Designing a nanobody against ferrous iron transport protein A

The target is bacterial ferrous iron transport protein A: MPLAMTGPGQEVVLKAINWGPKMKKRLQDMGLTPGVKVSVISNNNNGAFILDVRGSRLVLGGMVAHQILVDIA

The starting nanobody, numbered sequentially along its chain: QVQLVETGGGSVQAGDSLTLSCAASERLSGFDILGWYRQVPGKEREPVAALIVESGSTNYADSVEGRFTISRDNAKNTMYLRMSSLKPEDTAVYYCAAIKISDGGDLKYYWGQGTQVTVSS

This is the structural model for those sequences.
Amino acid sequence: MPLAMTGPGQEVVLKAINWGPKMKKRLQDMGLTPGVKVSVISNNNNGAFILDVRGSRLVLGGMVAHQILVDIA
Amino acid sequence: QVQLVETGGGSVQAGDSLTLSCAASERLSGFDILGWYRQVPGKEREPVAALIVESGSTNYADSVEGRFTISRDNAKNTMYLRMSSLKPEDTAVYYCAAIKISDGGDLKYYWGQGTQVTVSS
């Protein structure tokens, strides 16, 4: 499922990042690696997704998030 | 203003097939994600199928994978959910949805009114 279709309180598992190598590396360096468990905190707060990844908060824009695929845990 | 209208819901028996339609008031190519959600009374809406407009890639919830198919007809501005091998657990209100990335990078969500699907054992 696209991350864009998820909502607050959902637990998801990262499946894929459908971006080019530079953006994909940046996202993976922030902890978004395949198989990581992610909690959705907010799905559109100020135009951004707020995620919890291993206890750290990530803020992703909607443009970035719509090309990130997850499974619902 | 974007309008989405679902049709094709109804009552069927377990093992039957049913196809839902969702007509859009705008070109489907103007959206970024097309999808279907469902909601059981007392529970939150859950996504069941998605189509990424740019690539044409489809994605499904595990509970419906292999049984449900999302598709579109761009000439008719209509998306579909083909549901086969229906189970009583598929009983829900089904909503079509469209997601657009606005100029500011925000996501805008557009919803249909919902259509009831009831599957009897």

All structures and outcomes here are computed predictions, not experimental measurements.

1. Problem: True or false: with Gly105Asp, the nanobody is predicted to bind less well than the starting design, our baseline. Solution: True, and by a wide margin. Gly105, in CDR3, only grazes the target's Gly62 and Met63, and the variant has no reliable pose. The loop as it sits here may not accommodate a charged side chain.

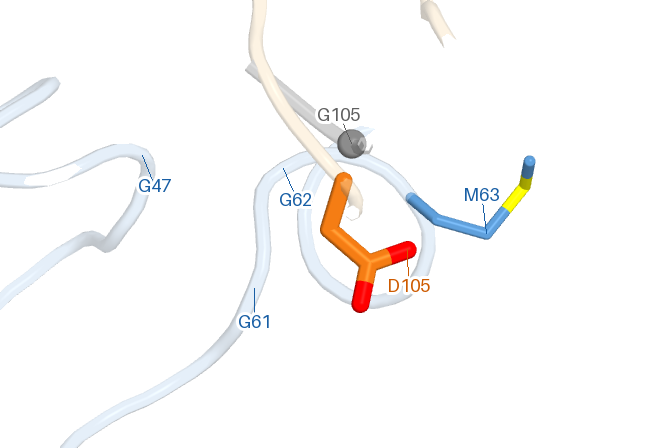
Gly105Asp overlaid on the earlier pose near the target's Gly61, Gly62 and Met63, with the old residue gray, the new one orange and the target blue. The close-ups each come from a single predicted structure, whose polar contacts are dashed; the text follows the consensus of the predictions, so the two can differ.

2. Problem: We only have budget for variants that improve predicted binding. Does Tyr109Arg qualify? Solution: It does; predicted binding goes up. Tyr109, in CDR3, rests on the target's Ala4 and hydrogen-bonds to its backbone. Arginine keeps that bond, lies against the target's Asn43, and adds bonds to the Asn43 backbone and Asn45. Its long, donor-rich side chain seems to suit this polar loop. The binder's Ile99 also picks up the target's Met5. This variant becomes the baseline.

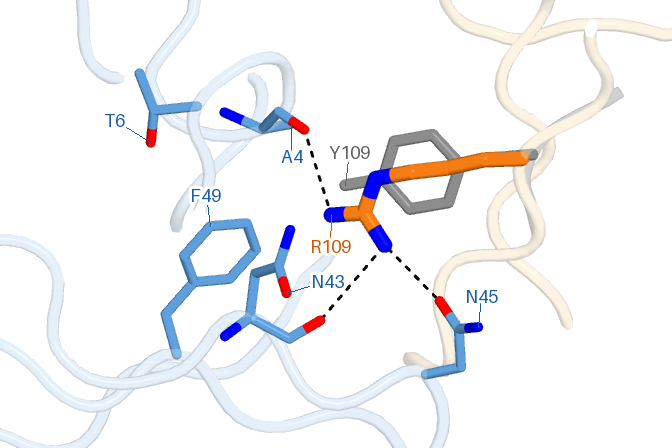
Tyr109Arg with the target's Ala4, Asn43 and Asn45.

3. Problem: Sort Ala50Tyr into one of three bins: predicted stronger binder, weaker binder, or no change. Solution: Much weaker. Ala50, in CDR2, nestles against the target's Pro2 and Met5. With tyrosine, no dependable pose emerges, probably because a space that fits a methyl group cannot hold a ring. Alanine stays.

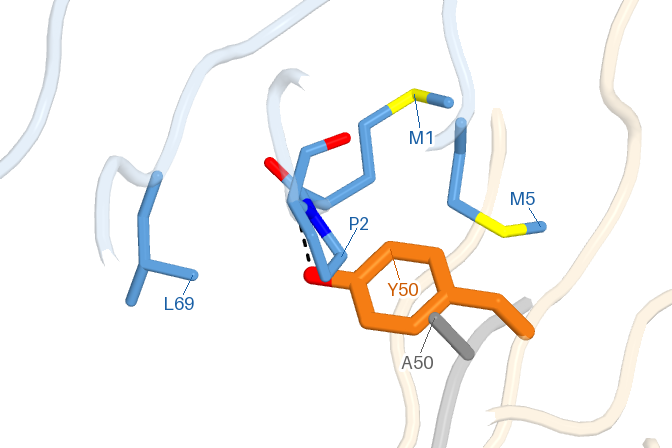
Ala50Tyr with the target's Met1, Pro2, Met5 and Leu69.

4. Problem: Can we order Ile101Asp without worrying about losing binding? Solution: Yes, predicted binding holds steady. Ile101, in CDR3, leans on Met63 and His66 in a target helix. Aspartate lets go of His66 but still touches Met63 and hydrogen-bonds to its backbone. The trade appears even, so the baseline stands.

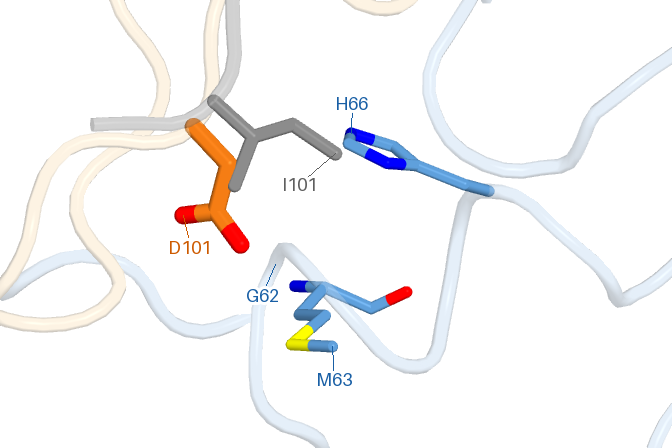
Ile101Asp with the target's Gly62, Met63 and His66.

5. Problem: Is Gly35Arg tolerated without loss of predicted affinity? Solution: No, predicted affinity falls sharply. Gly35, in CDR1, just brushes the target's Met5, and the arginine variant cannot be placed with confidence. A long, charged side chain likely crowds the spot where that greasy methionine sits. We keep glycine.

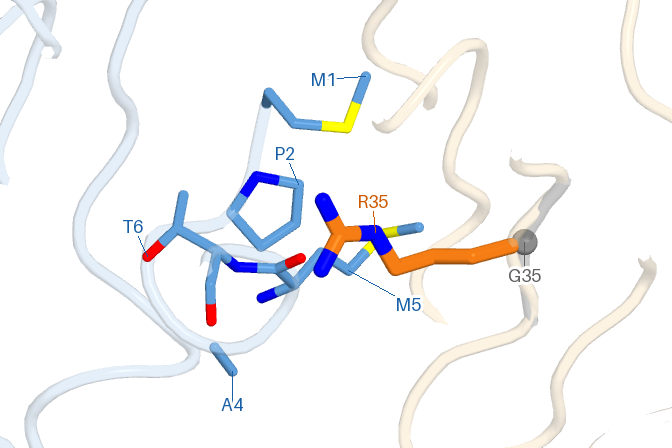
Gly35Arg overlaid on the earlier pose near the target's Pro2, Ala4 and Met5.

6. Problem: Does Ile101Pro cost us anything in predicted binding? Solution: No, it holds. Proline keeps isoleucine's contact with the target's Met63 and gives up His66, which the binder's Asp32 now touches and hydrogen-bonds to. The binder's Arg109 also stops packing against the target's Asn43. As with aspartate, position 101 looks forgiving, but the baseline stays.

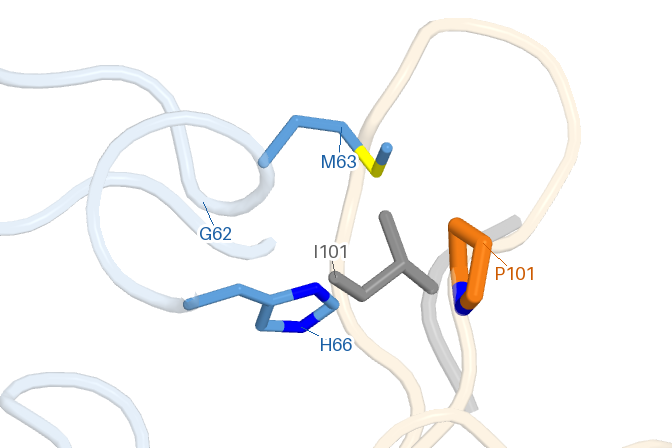
Ile101Pro with the target's Gly62, Met63 and His66.

7. Problem: True or false: with Asn59Phe, the nanobody is predicted to bind less well than the baseline. Solution: False; it is expected to bind about as well. Asn59, in CDR2, touches the target's Met1 and Leu69, and phenylalanine reaches Pro2 too. However, the binder's Ile33 loses Pro2 and its Ile99 loses Met5, which may cancel the gain. The mutation is not kept.

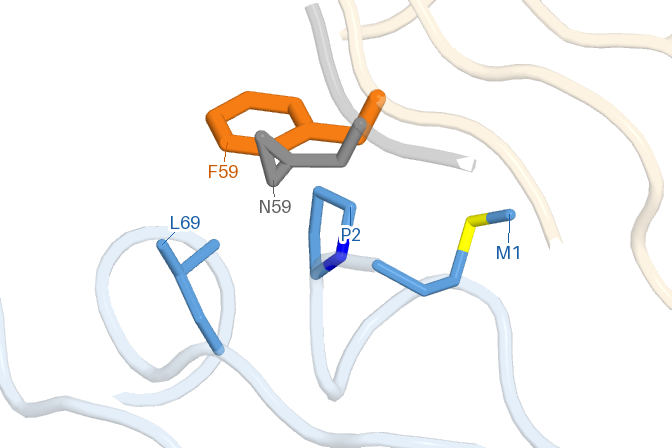
Asn59Phe with the target's Met1, Pro2 and Leu69.

8. Problem: Does Asp106Asn qualify for a budget reserved for better binders? Solution: It doesn't; predicted binding is flat. In the baseline, this CDR3 aspartate lies against the target's Asn46, and the similarly shaped asparagine does the same. The negative charge seems to matter little here. Aspartate stays.

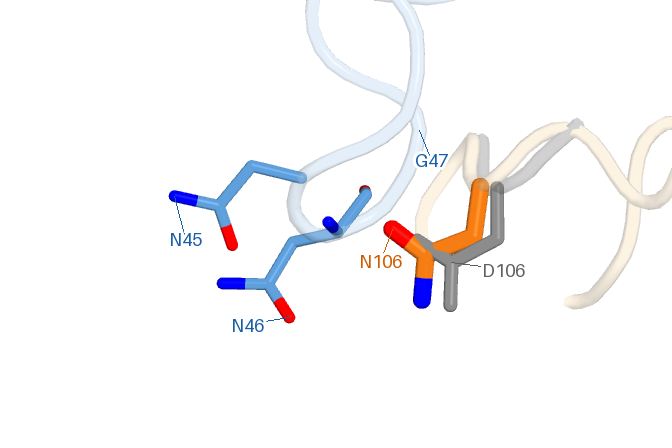
Asp106Asn with the target's Asn45, Asn46 and Gly47.

9. Problem: Which bin does Leu107Trp fall into: stronger, weaker, or no change? Solution: It is predicted to be weaker. Leu107, in CDR3, sits among the target's Ala4, Phe49 and Gly62. Tryptophan trades Ala4 for Asn43, while the binder's Arg109 loses its packing there. The bulky ring may be competing with arginine, and a new contact between the binder's Asn59 and the target's Pro2 does not compensate. We keep leucine.

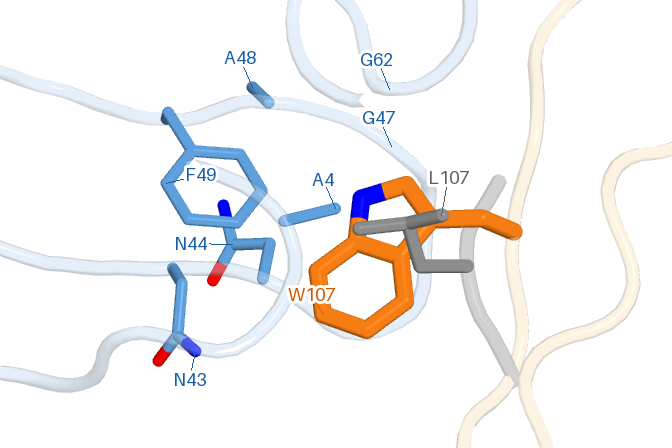
Leu107Trp with the target's Ala4, Asn43, Phe49 and Gly62.

10. Problem: Can we order Gly105Arg without fear of losing binding? Solution: Yes, predicted binding is about the same. In this baseline, the backbone of Gly105 hydrogen-bonds to the backbone of the target's Gly62. Arginine preserves that bond, but its side chain adds no contact. There is evidently room for it, though no reason to carry it forward.

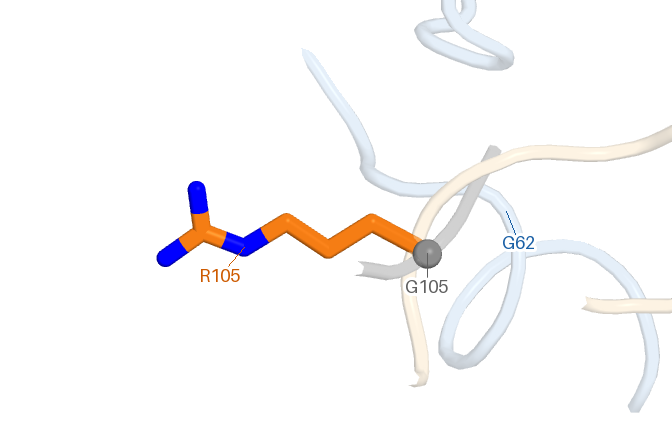
Gly105Arg with the target's Gly62.

11. Problem: Is Asn59Tyr tolerated without loss of affinity? Solution: Yes, with predicted affinity essentially unchanged. Like phenylalanine, tyrosine adds the target's Pro2 to asparagine's contacts with Met1 and Leu69. Meanwhile, the binder's Ile33 loses Pro2 and Met5, and its Ile99 loses Met5. Rings here seem to redistribute packing without improving it, so asparagine stays.

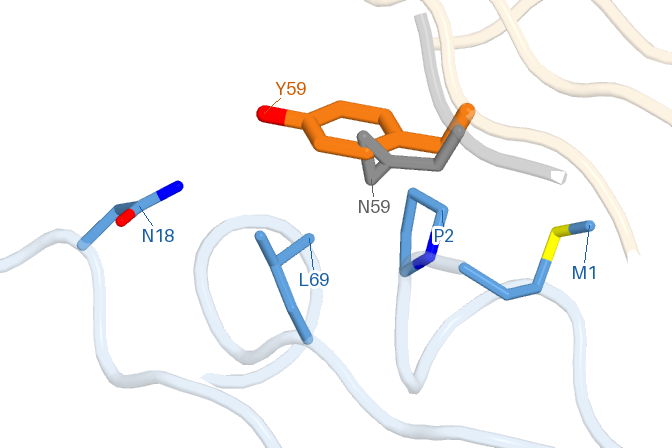
Asn59Tyr with the target's Met1, Pro2 and Leu69.

12. Problem: Does Leu107Ile cost us any binding? Solution: No, predicted binding holds. Isoleucine keeps leucine's contacts with the target's Phe49 and Gly62, drops Ala4, and gains a backbone-to-backbone hydrogen bond with Asn45. Taken with the tryptophan result, this suggests a site suited to medium-sized hydrophobic side chains. The baseline is unchanged.

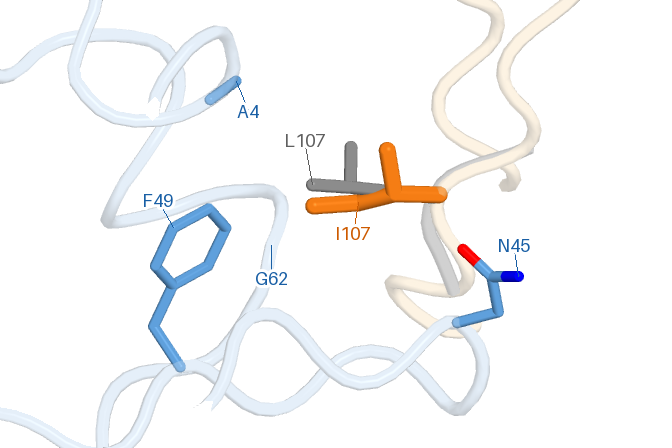
Leu107Ile with the target's Ala4, Asn45, Phe49 and Gly62.

13. Problem: True or false: with Gly105Asp, now made alongside Arg109, the nanobody is predicted to bind less well than the baseline. Solution: False; it is predicted to bind better. Aspartate keeps glycine's backbone bond to the target's Gly62, rests on Gly61, and adds hydrogen bonds to the backbone of Gly62 and Met63. A carboxylate suits the exposed amides at the start of a helix. The binder's Pro47 does lose the target's Ile72. Only Tyr109Arg separates this variant from the first, so arginine may position CDR3 to make these bonds possible. This is the new baseline.

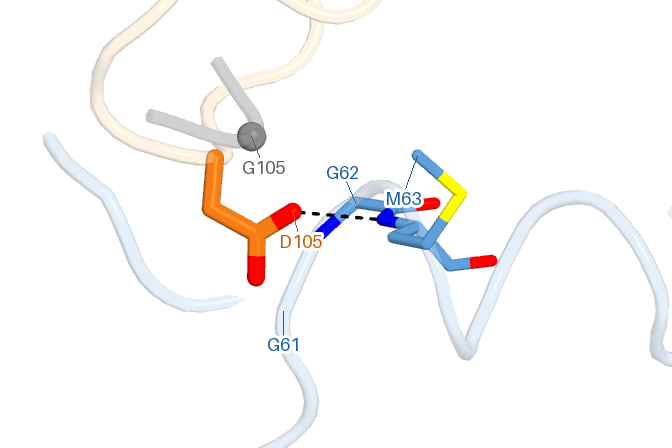
Gly105Asp with the target's Gly61, Gly62 and Met63.

14. Problem: If we pay only for improvements, does Asp106Tyr qualify? Solution: It doesn't; predicted binding stays level. Asp106 now lies against the target's Gly47, and tyrosine covers Asn46 as well. Neither extra bulk nor loss of charge seems to count for much beside this loop. We keep aspartate.

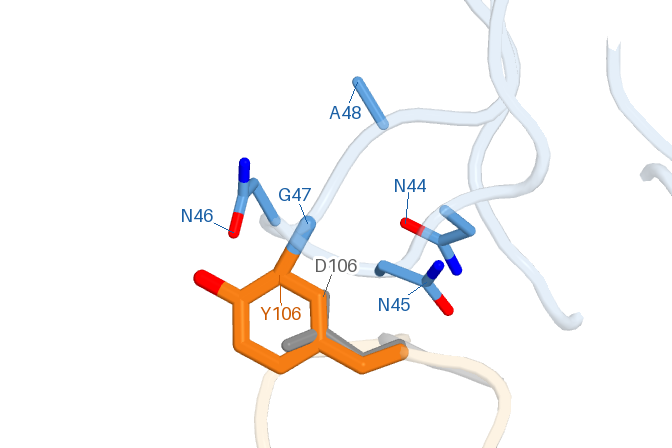
Asp106Tyr with the target's Asn45, Asn46 and Gly47.

15. Problem: Sort Ile52Tyr into a bin: stronger, weaker, or no change. Solution: It is predicted to be much stronger. Ile52, in CDR2, touches only the target's Pro2. Tyrosine extends to His66 and Leu69 and hydrogen-bonds to the His66 backbone, apparently filling open space with a ring while anchoring its polar tip. Elsewhere, the binder's Pro47 regains the target's Ile72 and its Leu107 reaches Asn44, while its Ile33 loses Met5 and His66 and its Ile101 loses Gly62. This variant becomes the baseline.

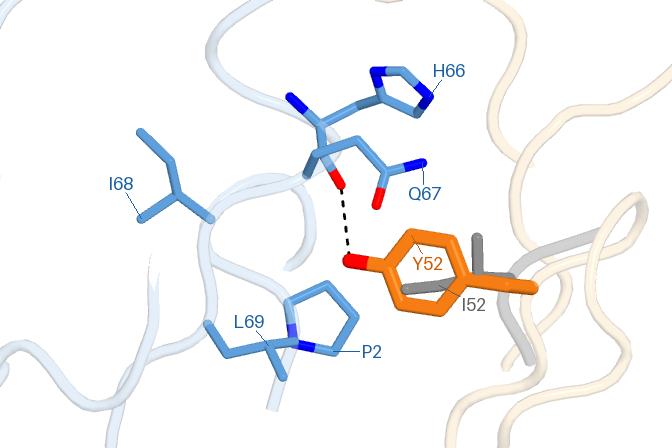
Ile52Tyr with the target's Pro2, His66 and Leu69.

16. Problem: Can we order Ile33His without worrying about binding? Solution: No, predicted binding drops steeply. Ile33, in CDR1, rests on the target's Pro2. Histidine keeps that contact and also touches and hydrogen-bonds to His66, but the binder's Ile99 loses the target's Ala4 and its Leu107 loses Asn44. A polar ring may disturb the nearby packing, though the contacts don't fully explain so large a drop. Isoleucine stays.

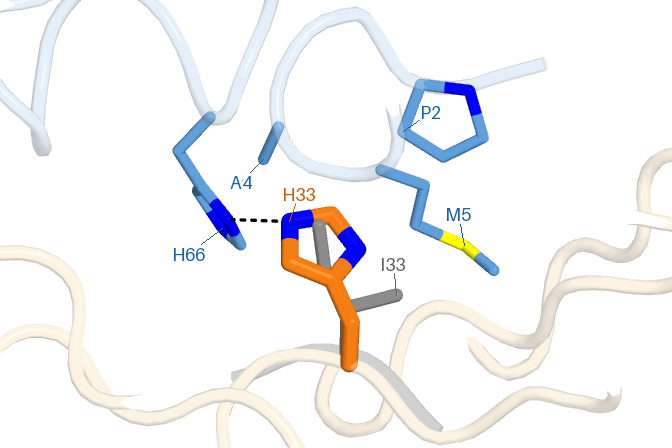
Ile33His with the target's Pro2, Ala4, Met5 and His66.

17. Problem: Is Tyr52Asn tolerated without loss of affinity? Solution: No, predicted affinity falls. Asparagine only skims the target's His66 and Gln67, giving up tyrosine's packing on Pro2, His66 and Leu69 and its hydrogen bond. The binder's Ile33 and Ile101 regain the target's Met5 and Gly62, respectively, but that is not enough. Like isoleucine, asparagine seems too short to span the site. Tyrosine stays.

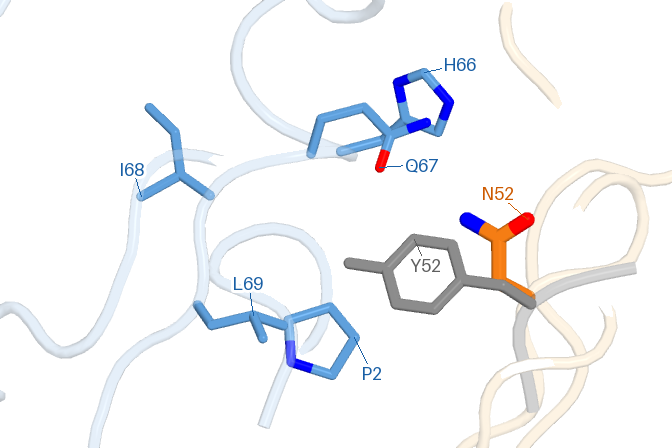
Tyr52Asn with the target's Pro2, His66, Gln67 and Leu69.

The best design overall is Ile52Tyr/Gly105Asp/Tyr109Arg, which has a confidently modelled interface and is predicted to bind far better than the start: QVQLVETGGGSVQAGDSLTLSCAASERLSGFDILGWYRQVPGKEREPVAALYVESGSTNYADSVEGRFTISRDNAKNTMYLRMSSLKPEDTAVYYCAAIKISDGDDLKRYWGQGTQVTVSS

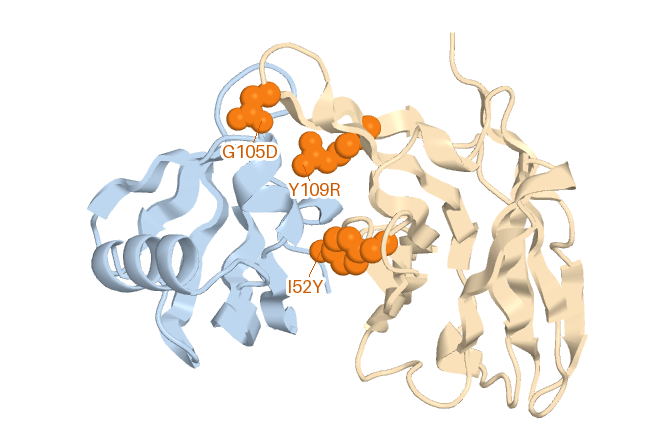
The final complex, with the target pale blue, the binder pale orange and the mutated side chains as orange spheres.

So what does this target want? The predictions favor a snug, largely hydrophobic cradle for its N-terminal Met1, Pro2, Ala4 and Met5. The binder supplies it with Ile33, Ala50 and Ile99, plus the framework's Pro47 and Tyr37, the latter hydrogen-bonding to the target's Met5 backbone.

Around that cradle, they favor side chains that reach the target's backbone. Binder position 52 suits tyrosine, bridging the target's Pro2, His66 and Leu69. Position 109 suits arginine, bonding to the target's Ala4 and Asn43. With that arginine in place, position 105 suits aspartate, facing the target's Gly62 and Met63. Position 107 prefers leucine or isoleucine against the target's Phe49, while positions 59, 101 and 106 accept the substitutions tried without benefit.

The predictions argue against bulk at binder positions 35 and 50, tryptophan at 107, histidine at 33, a short side chain at 52, and aspartate at 105 while 109 is still tyrosine.